# Editing a minibinder against an Actinomyces DUF177 domain-containing protein

Target, a DUF177 domain-containing protein from Actinomyces: MNDFVISLRDLPHQAGSVKEVELTVPAPADLGNAMIGAKPGSPVRMQATLTSMTDGVLVSGSAQVQIAGECGRCLDEISYEQDIDFSEMFFLPEVAAKLTEDSETEDADELLTISDEDSVDLEPVLRDALVLKLPFQPLCSDDCPGLCQECGQRLADLPADHHHEILDPRWSALRSLLEEE

Starting binder: NRRRYRAIRRLLRVIRALLKEIIERTEGRDREADELLRRYRRMRERGDYTIETVISLLVEVMRVYRRVRRQ

Predicted complex (target, then binder):
């Protein structure tokens, strides 16, 4: 059973009825992008209000997700807790079918629906909300200077006068001879 | 980004569902709701929405929904 699935059995269908839920579940392994995302297995805390609507159930709330990744410039580790707000509509299956049949646009694809077991899966809700928050190129700081192009060390860890003497090997033998005199 | 665009479209569906519920509950007589519905329709027709404008509209629509639900 998916840890993100919530039963609607104790939520009355009357429009305006509410149910509040709180859950803590392990983060899925693929939640995020290639550079940054939820730390796999870390606790995701979610607080949601489920509201009965004429066409289905509105899910609104917040989540706290442990984020892990690498800086896009210096590759240093990034770790922090991200607060996420979300709001999503889960349609009754019969309503979703009619919307898909009546729609000639892209709006009909990607509808979330209430399952045959009268439940909702919050994982897509979290996934979509997180994608809106995460940077495409994460940085450890806004002004990260990156890595030294010569040695690969983090510029932020190096003294301001850091540099490399670039010797042409064809000339190093001559330099050695001159220094002996 | 295709996933980000899909997430924004889902927020627009939330806005539409809330507006529909508001209009039904108030029988079309709430002036704030009428203004928000016009903003939603213009946003959909022009197609030039951003995450900021969609979230801003959602917040206002949710505020109106909670007001009318309490009445």
């Amino acid at each position: 059973m998916n840890d993100f699935v919530i039963s609607l059995r104790d939520l009355p269908h009357q429009a305006g009825s509410v149910k509040e839920v709180e859950l803590t579940v392990p983060a899925p392994a693929d939640l995020g992008n290639a550079m940054i995302g939820a730390k796999p297995g870390s606790p995701v805390r979610m607080q949601a209000t489920l509201t009965s609507m004429t066409d289905g159930v509105l899910v609104s709330g917040s989540a706290q997700v442990q984020i892990a990744g690498e800086c896009g410039r210096c590759l240093d580790e990034i770790s922090y807790e991200q607060d996420i707000d979300f709001s999503e509509m889960f349609f009754l299956p019969e309503v979703a079918a009619k919307l898909t049949e009546d729609s000639e646009t892209e709006d009909a694809d990607e509808l979330l629906t209430i399952s045959d077991e009268d439940s909702v899966d919050l994982e897509p809700v979290l996934r979509d909300a997180l994608v809106l928050k995460l940077p495409f190129q994460p940085l450890c700081s806004d002004d990260c200077p990156g890595l030294c192009q010569e040695c690969g060390q983090r510029l932020a860890d190096l003294p301001a006068d850091h540099h490399h003497e670039i010797l042409d090997p064809r000339w190093s033998a001559l330099r050695s001879l001159l220094e002996e005199e | 980004n295709r996933r980000r665009y899909r997430a924004i479209r889902r927020l627009l569906r939330v806005i539409r569902a809330l507006l529909k519920e508001i209009i039904e509950r108030t029988e079309g007589r709430d002036r704030e709701a009428d203004e928000l519905l016009r903003r939603y329709r213009r946003m959909r027709e022009r197609g030039d929405y951003t995450i900021e404008t969609v979230i801003s509209l959602l917040v206002e629509v949710m505020r109106v929904y909670r007001r009318v639900r309490r009445q």

All structures and binding changes described here are computational predictions, not observations.

## Round 1

Changing binder Glu21 to Phe and Arg44 to Asn was predicted to impair binding severely. Glu21, on helix 1, had rested against target Met53 and hydrogen-bonded to Thr54 and its backbone, which a phenyl ring cannot do. Arg44, on helix 2, had only grazed target Asp107. The variant had no reliable pose, and the starting design remained the template.

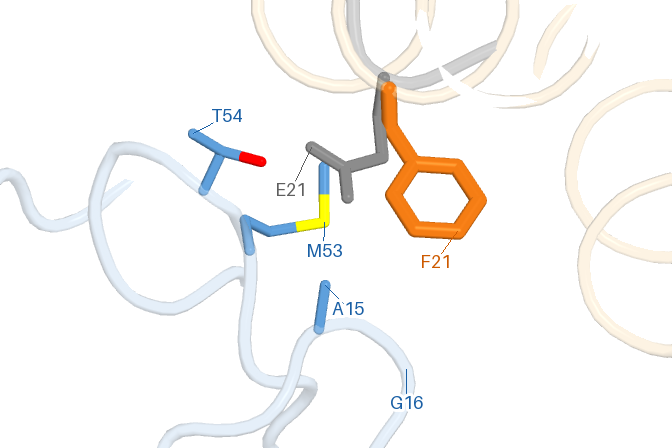
Glu21 to Phe, superimposed near target Met53 and Thr54, with the old side chain gray, the new one orange and target residues blue. In every panel, a dashed line is a polar contact in that particular model; the text counts only contacts that most of the models share.

## Round 2

With Arg3 to Tyr and Tyr65 to His, predicted affinity fell sharply. Arg3, early in helix 1, had lain against target Val131, and Tyr65, on helix 3, against target Thr51. No dependable complex emerged to show which change mattered.

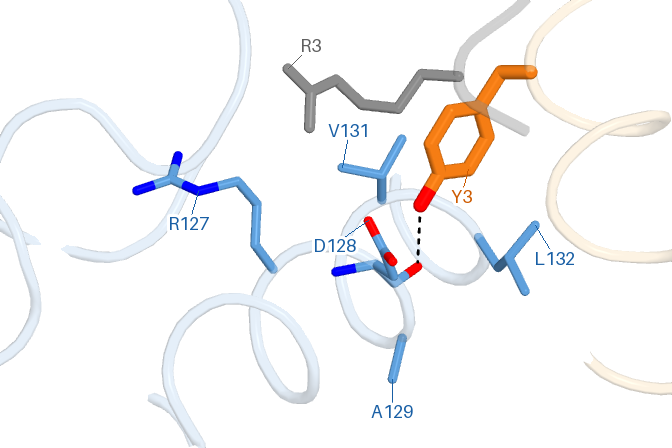
Arg3 to Tyr near target Arg127, Asp128 and Val131.

## Round 3

Arg3 to Ile with Glu21 to Tyr scored far below the template and could not be placed with confidence. Isoleucine might have suited target Val131, but tyrosine removed the carboxylate that bonded to target Thr54, a possible cause shared with round 1.

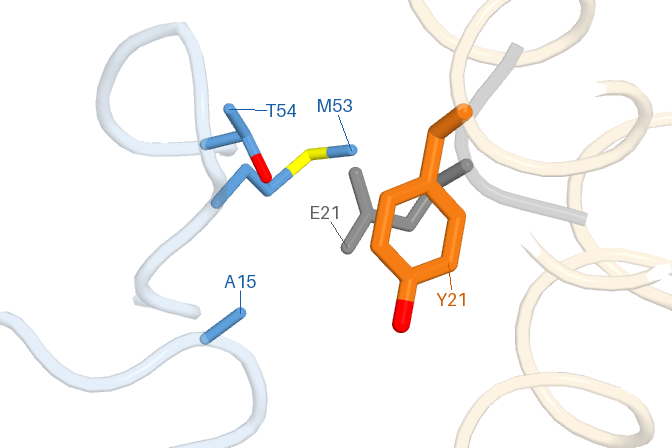
Glu21 to Tyr near target Met53 and Thr54.

## Round 4

Arg13 to Phe and Arg69 to Leu together were predicted to improve binding. Arg13, on helix 1, had formed a salt bridge with target Asp109 and a hydrogen bond to the Asp107 backbone. Phenylalanine gave these up, kept contact with target Leu111 and reached Phe91, suggesting a site that favored nonpolar packing. On helix 3, Leu69 only brushed target Gly16, where arginine had packed. Although neither edit was tested alone, both entered the template.

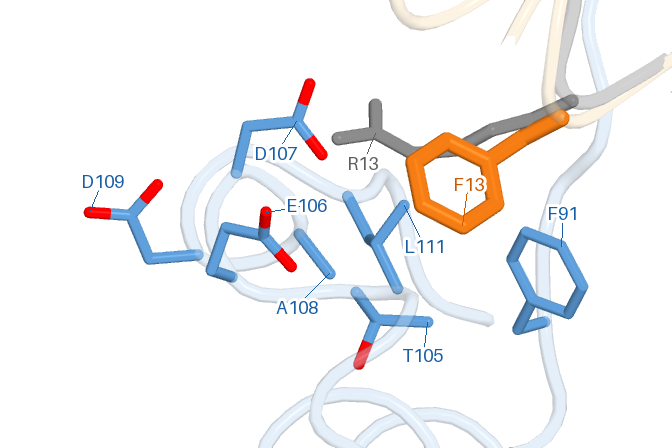
Arg13 to Phe among target Phe91, Asp107, Asp109 and Leu111.

## Round 5

Glu21 to Gln alone greatly reduced predicted binding. No trustworthy pose remained. Glutamine is nearly the size of glutamate but neutral, with one acceptor oxygen replaced by a donor group. The hydrogen bonds to target Thr54 therefore probably depended on the carboxylate itself.

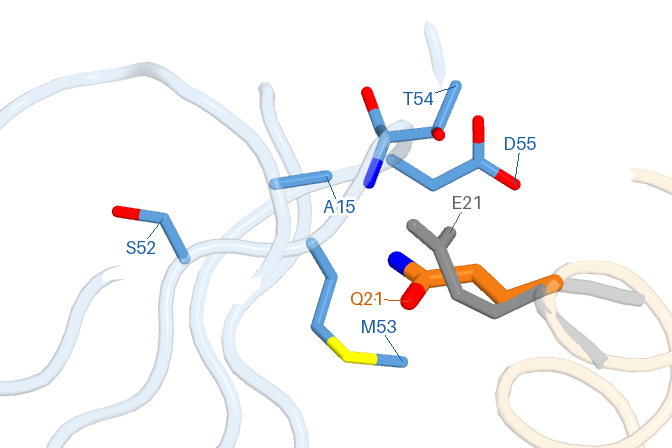
Glu21 to Gln, superimposed near target Met53, Thr54 and Asp55.

## Round 6

Predicted affinity rose with Phe13 to Leu and Glu24 to Ile. Leu13 kept the contact with target Phe91 but lost Leu111, so an aromatic ring seemed unnecessary. Farther along helix 1, Ile24 packed against target Thr54 where glutamate had hydrogen-bonded to it. The benefit could not be divided between the edits, and the pair became part of the template.

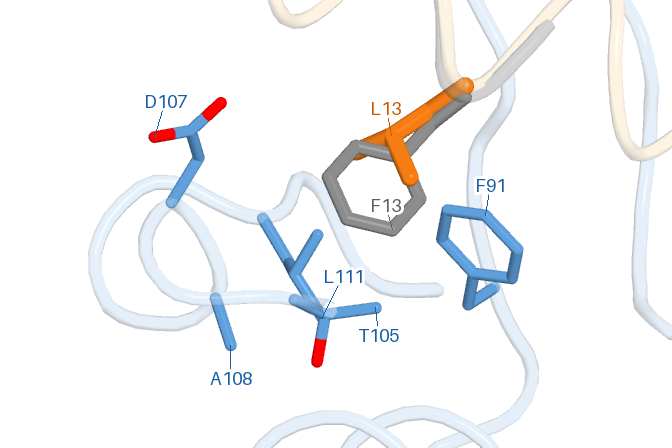
Phe13 to Leu near target Phe91 and Leu111.

## Round 7

Arg6 to His with Arg10 to Glu was predicted to impair binding greatly. On helix 1, Arg6 had touched target Glu110, while Arg10 had bonded to that residue's backbone, packed against Leu112 and formed a salt bridge with Asp128. Placing a negative charge among these acids plausibly caused repulsion, though the pose was too uncertain to confirm it.

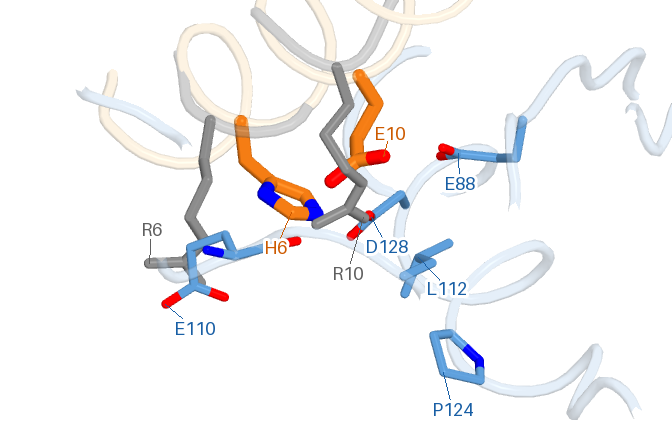
Arg10 to Glu and Arg6 to His, superimposed near target Glu88, Glu110 and Asp128.

## Round 8

Arg3 to Tyr combined with Glu21 to Gln scored far below the template. Arg3 had been paired with target Asp128 and touching Val131, albeit near the like charge of Arg127. The variant lacked a credible pose, but Gln21 alone had done the same, so little was learned about Tyr3.

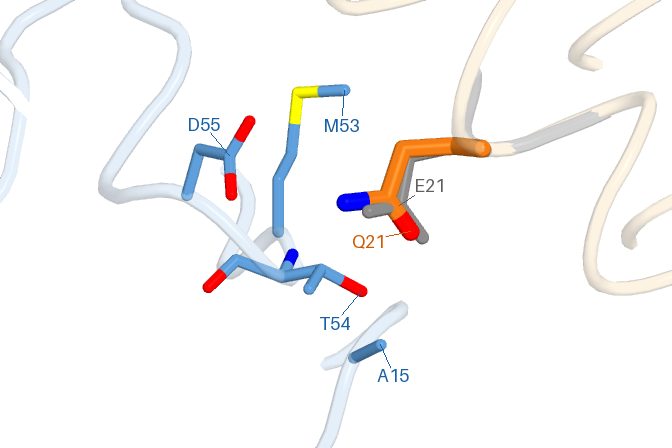
Glu21 to Gln, superimposed near target Ala15, Met53 and Thr54.

## Round 9

After Arg9 to Met and Glu21 to Tyr, predicted affinity dropped steeply, and no binding arrangement was convincing. Methionine could not reproduce the salt bridge from Arg9, on helix 1, to target Asp107. Loss of the Glu21 carboxylate may nevertheless have been enough to explain the result.

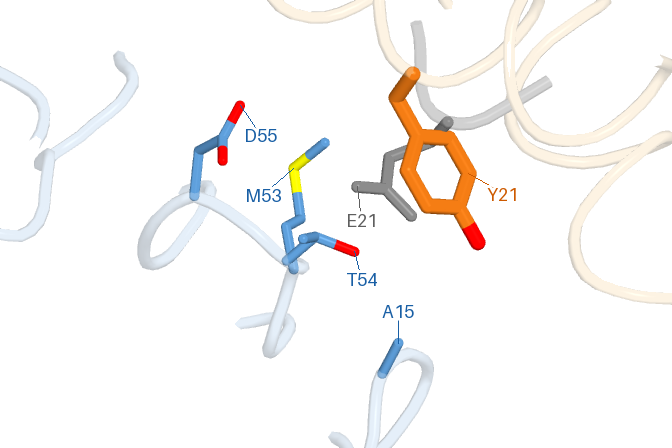
Glu21 to Tyr beside target Met53, Thr54 and Asp55.

## Round 10

Leu18 to Tyr and Ile24 to Leu reduced predicted binding. Both helix 1 positions kept their target partners: Met53 and Leu58 for position 18, Thr54 for position 24. Elsewhere, binder Ala7 lost target Asp128 and binder Ile51 lost target Leu132. The bulkier tyrosine may have nudged the binder, but the local contacts did not explain the decline.

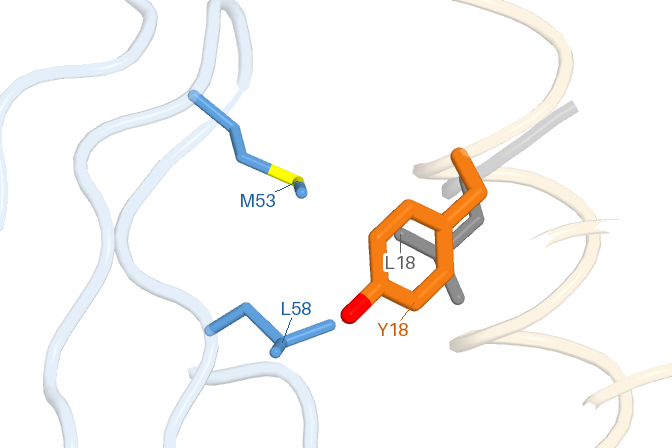
Leu18 to Tyr against target Met53 and Leu58.

## Round 11

Val14 to Thr scored above the template. Valine, midway along helix 1, had packed against target strand residues Leu58, Ser87, Glu88 and Met89. Threonine retained Glu88 and Met89 and added a hydrogen bond to the Met89 backbone. Its similar shape probably let it supply a hydroxyl to the strand without crowding it. Binder Arg6 also gained a salt bridge with target Asp109, and binder Arg4 reached target Phe136. Thr14 was carried forward.

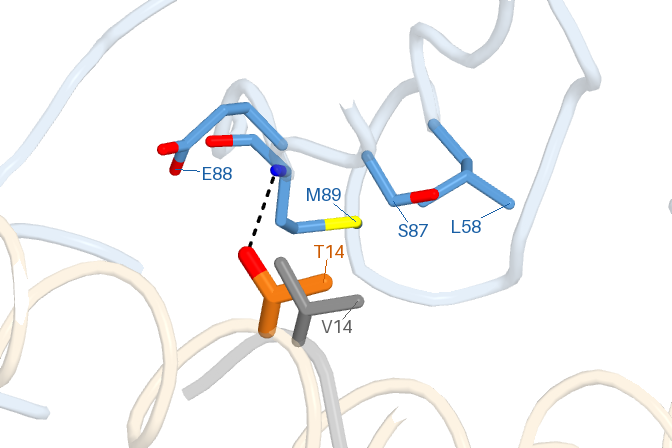
Val14 to Thr beside target Ser87, Glu88 and Met89.

## Round 12

Ala7 to Asp with Met62 to Tyr was predicted to impair binding severely, leaving the pose unresolved. Ala7, on helix 1, had fitted against target Asp128 and Leu132, where a carboxylate would face both a like charge and a nonpolar surface. Met62, on helix 3, had touched target Leu58, and a rigid ring might have fitted poorly there. Either edit could have been responsible.

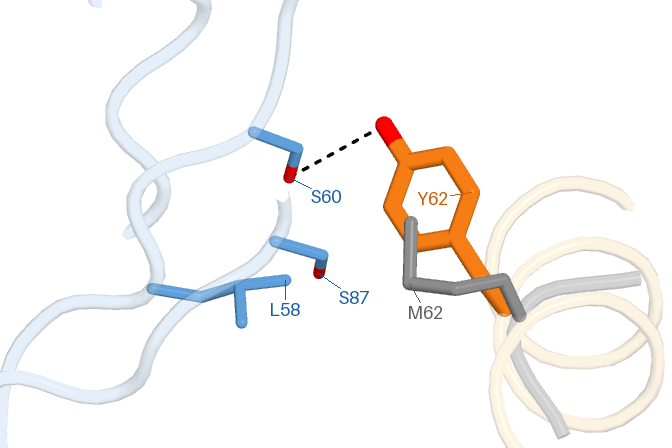
Met62 to Tyr near target Leu58, Ser60 and Ser87.

## Round 13

Tyr5 to Arg left predicted binding essentially unchanged. Tyrosine, on helix 1, had packed against and hydrogen-bonded to target Glu106, whereas arginine found no lasting partner despite its complementary charge. That contact appeared dispensable, and the template kept Tyr5.

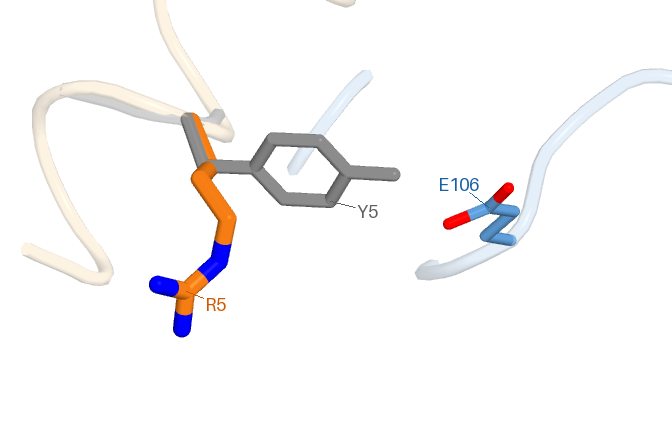
Tyr5 to Arg near target Glu106.

## Round 14

With Glu21 to Arg and Met62 to His, predicted affinity fell far below the template's. Arg21 held no persistent contact in place of the bonds to target Thr54, and His62 left target Leu58 and merely skimmed Leu132. The binder shifted, and its Arg6, Arg9 and Arg10 lost contacts with the target's acidic stretch. This was consistent with Glu21 anchoring the helix, although His62 may have contributed.

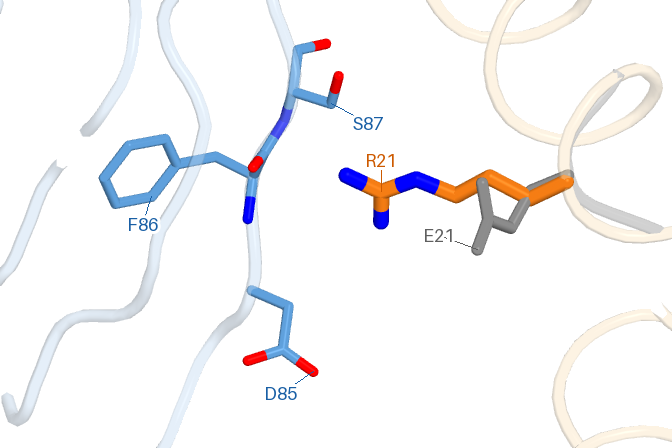
Glu21 to Arg near target Asp85, Phe86 and Ser87, with the two binders superimposed.

## Round 15

Asn1 to Phe and Leu11 to Lys scored about level with the template. Phe1, at the binder's tip, touched target Phe136 as asparagine had. Lys11, on helix 1, preserved leucine's contact with target Leu132, probably through its long aliphatic stem, while adding a salt bridge to Glu88 and a hydrogen bond to the Ser87 backbone. The cost of desolvating its charge may have offset those bonds. Neither edit was kept.

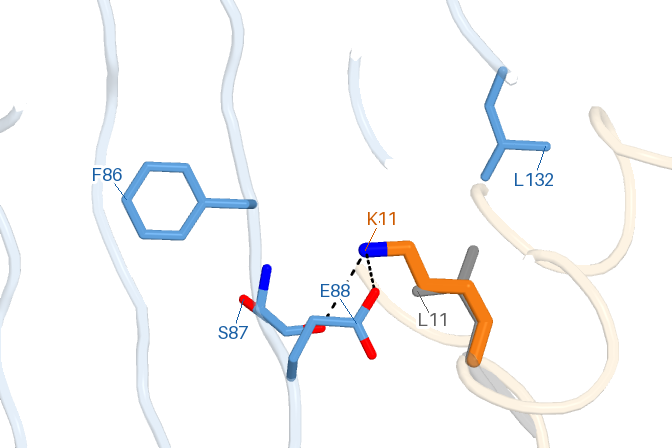
Leu11 to Lys among target Ser87, Glu88 and Leu132.

## Round 16

Predicted binding was about the same after Tyr5 to Arg and Arg9 to Lys. Arg5 again had no stable partner. Lys9 maintained the salt bridges that Arg9 now made with target Glu106 and Glu110, though not its packing, suggesting that either positive side chain could serve. The template stood.

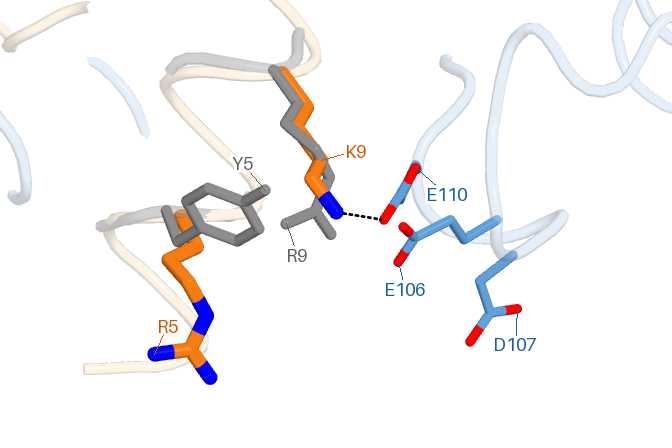
Arg9 to Lys and Tyr5 to Arg near target Glu106 and Glu110.

## Round 17

Leu11 to Ser with Ile51 to Leu was predicted to impair binding. Both original residues had packed against target Leu132, from helices 1 and 3 respectively. Ser11 no longer held a target contact, and Leu51 made only a glancing one. Poorer coverage of Leu132 was a likely cause, consistent with the tolerance of the longer Lys11, but the edits were not separated.

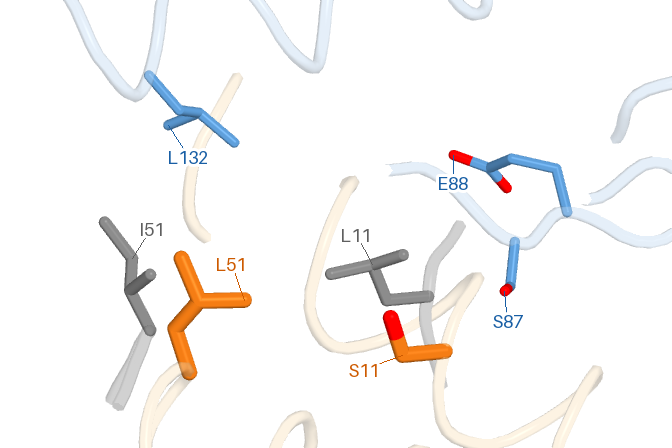
Leu11 to Ser and Ile51 to Leu around target Leu132.

## Round 18

Arg10 to Thr lowered predicted affinity. Threonine kept a hydrogen bond to the target Glu110 backbone and touched Glu88, but lost the Asp128 salt bridge, the Asp109 backbone bond and the packing on Leu112. Arginine's reach and charge apparently let it span the acidic stretch and the neighboring target helix.

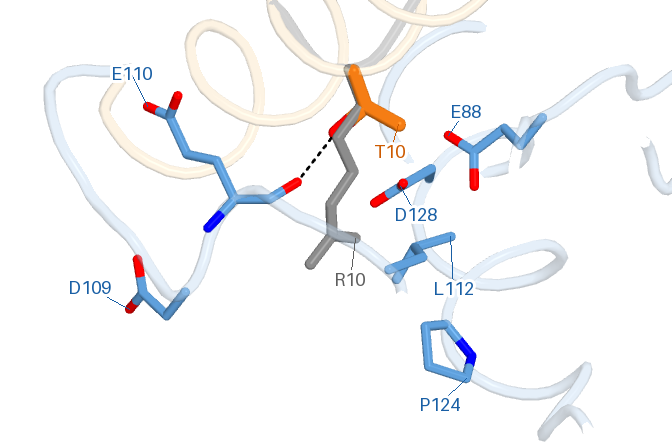
Arg10 to Thr among target Glu88, Glu110, Leu112 and Asp128.

## What the predictions favor

The best design was the template from round 11, which carried Arg13 to Leu, Val14 to Thr, Glu24 to Ile and Arg69 to Leu. It scored far above the starting binder and had a confidently modelled interface.

Its sequence: NRRRYRAIRRLLLTIRALLKEIIIRTEGRDREADELLRRYRRMRERGDYTIETVISLLVEVMRVYRRVLRQ

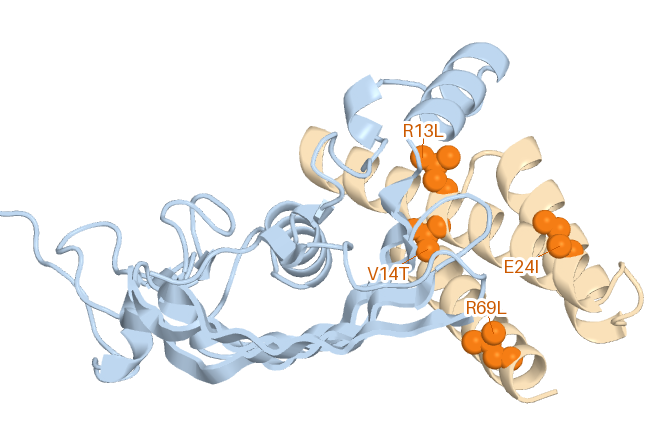
The final complex, with the target pale blue, the binder pale orange and side chains that differ from the start as orange spheres.

Helix 1 carried most of the interface. The predictions favored glutamate at binder position 21 for target Thr54, arginine at 10 for Asp128 and the nearby backbone, and threonine at 14 for the Met89 backbone. Each of these preferences rested on an edit made alone.

Paired edits gave softer support for a nonpolar residue at binder position 13 against target Phe91, isoleucine at 24 against Thr54, and either arginine or lysine at 9 for Glu106 and Glu110. Target Leu132 appeared best covered by a small residue at 7, a long aliphatic stem at 11 and isoleucine at 51. Positions 1 and 5 tolerated the substitutions tried, while the contribution of Leu69 remained unknown.

The predictions argued most strongly against replacing Glu21, even with glutamine, and also against shortening Arg10. More tentatively, they disfavored acids at binder positions 7 and 10, which face target Asp128, and aromatic rings at 18 and 62, near target Leu58.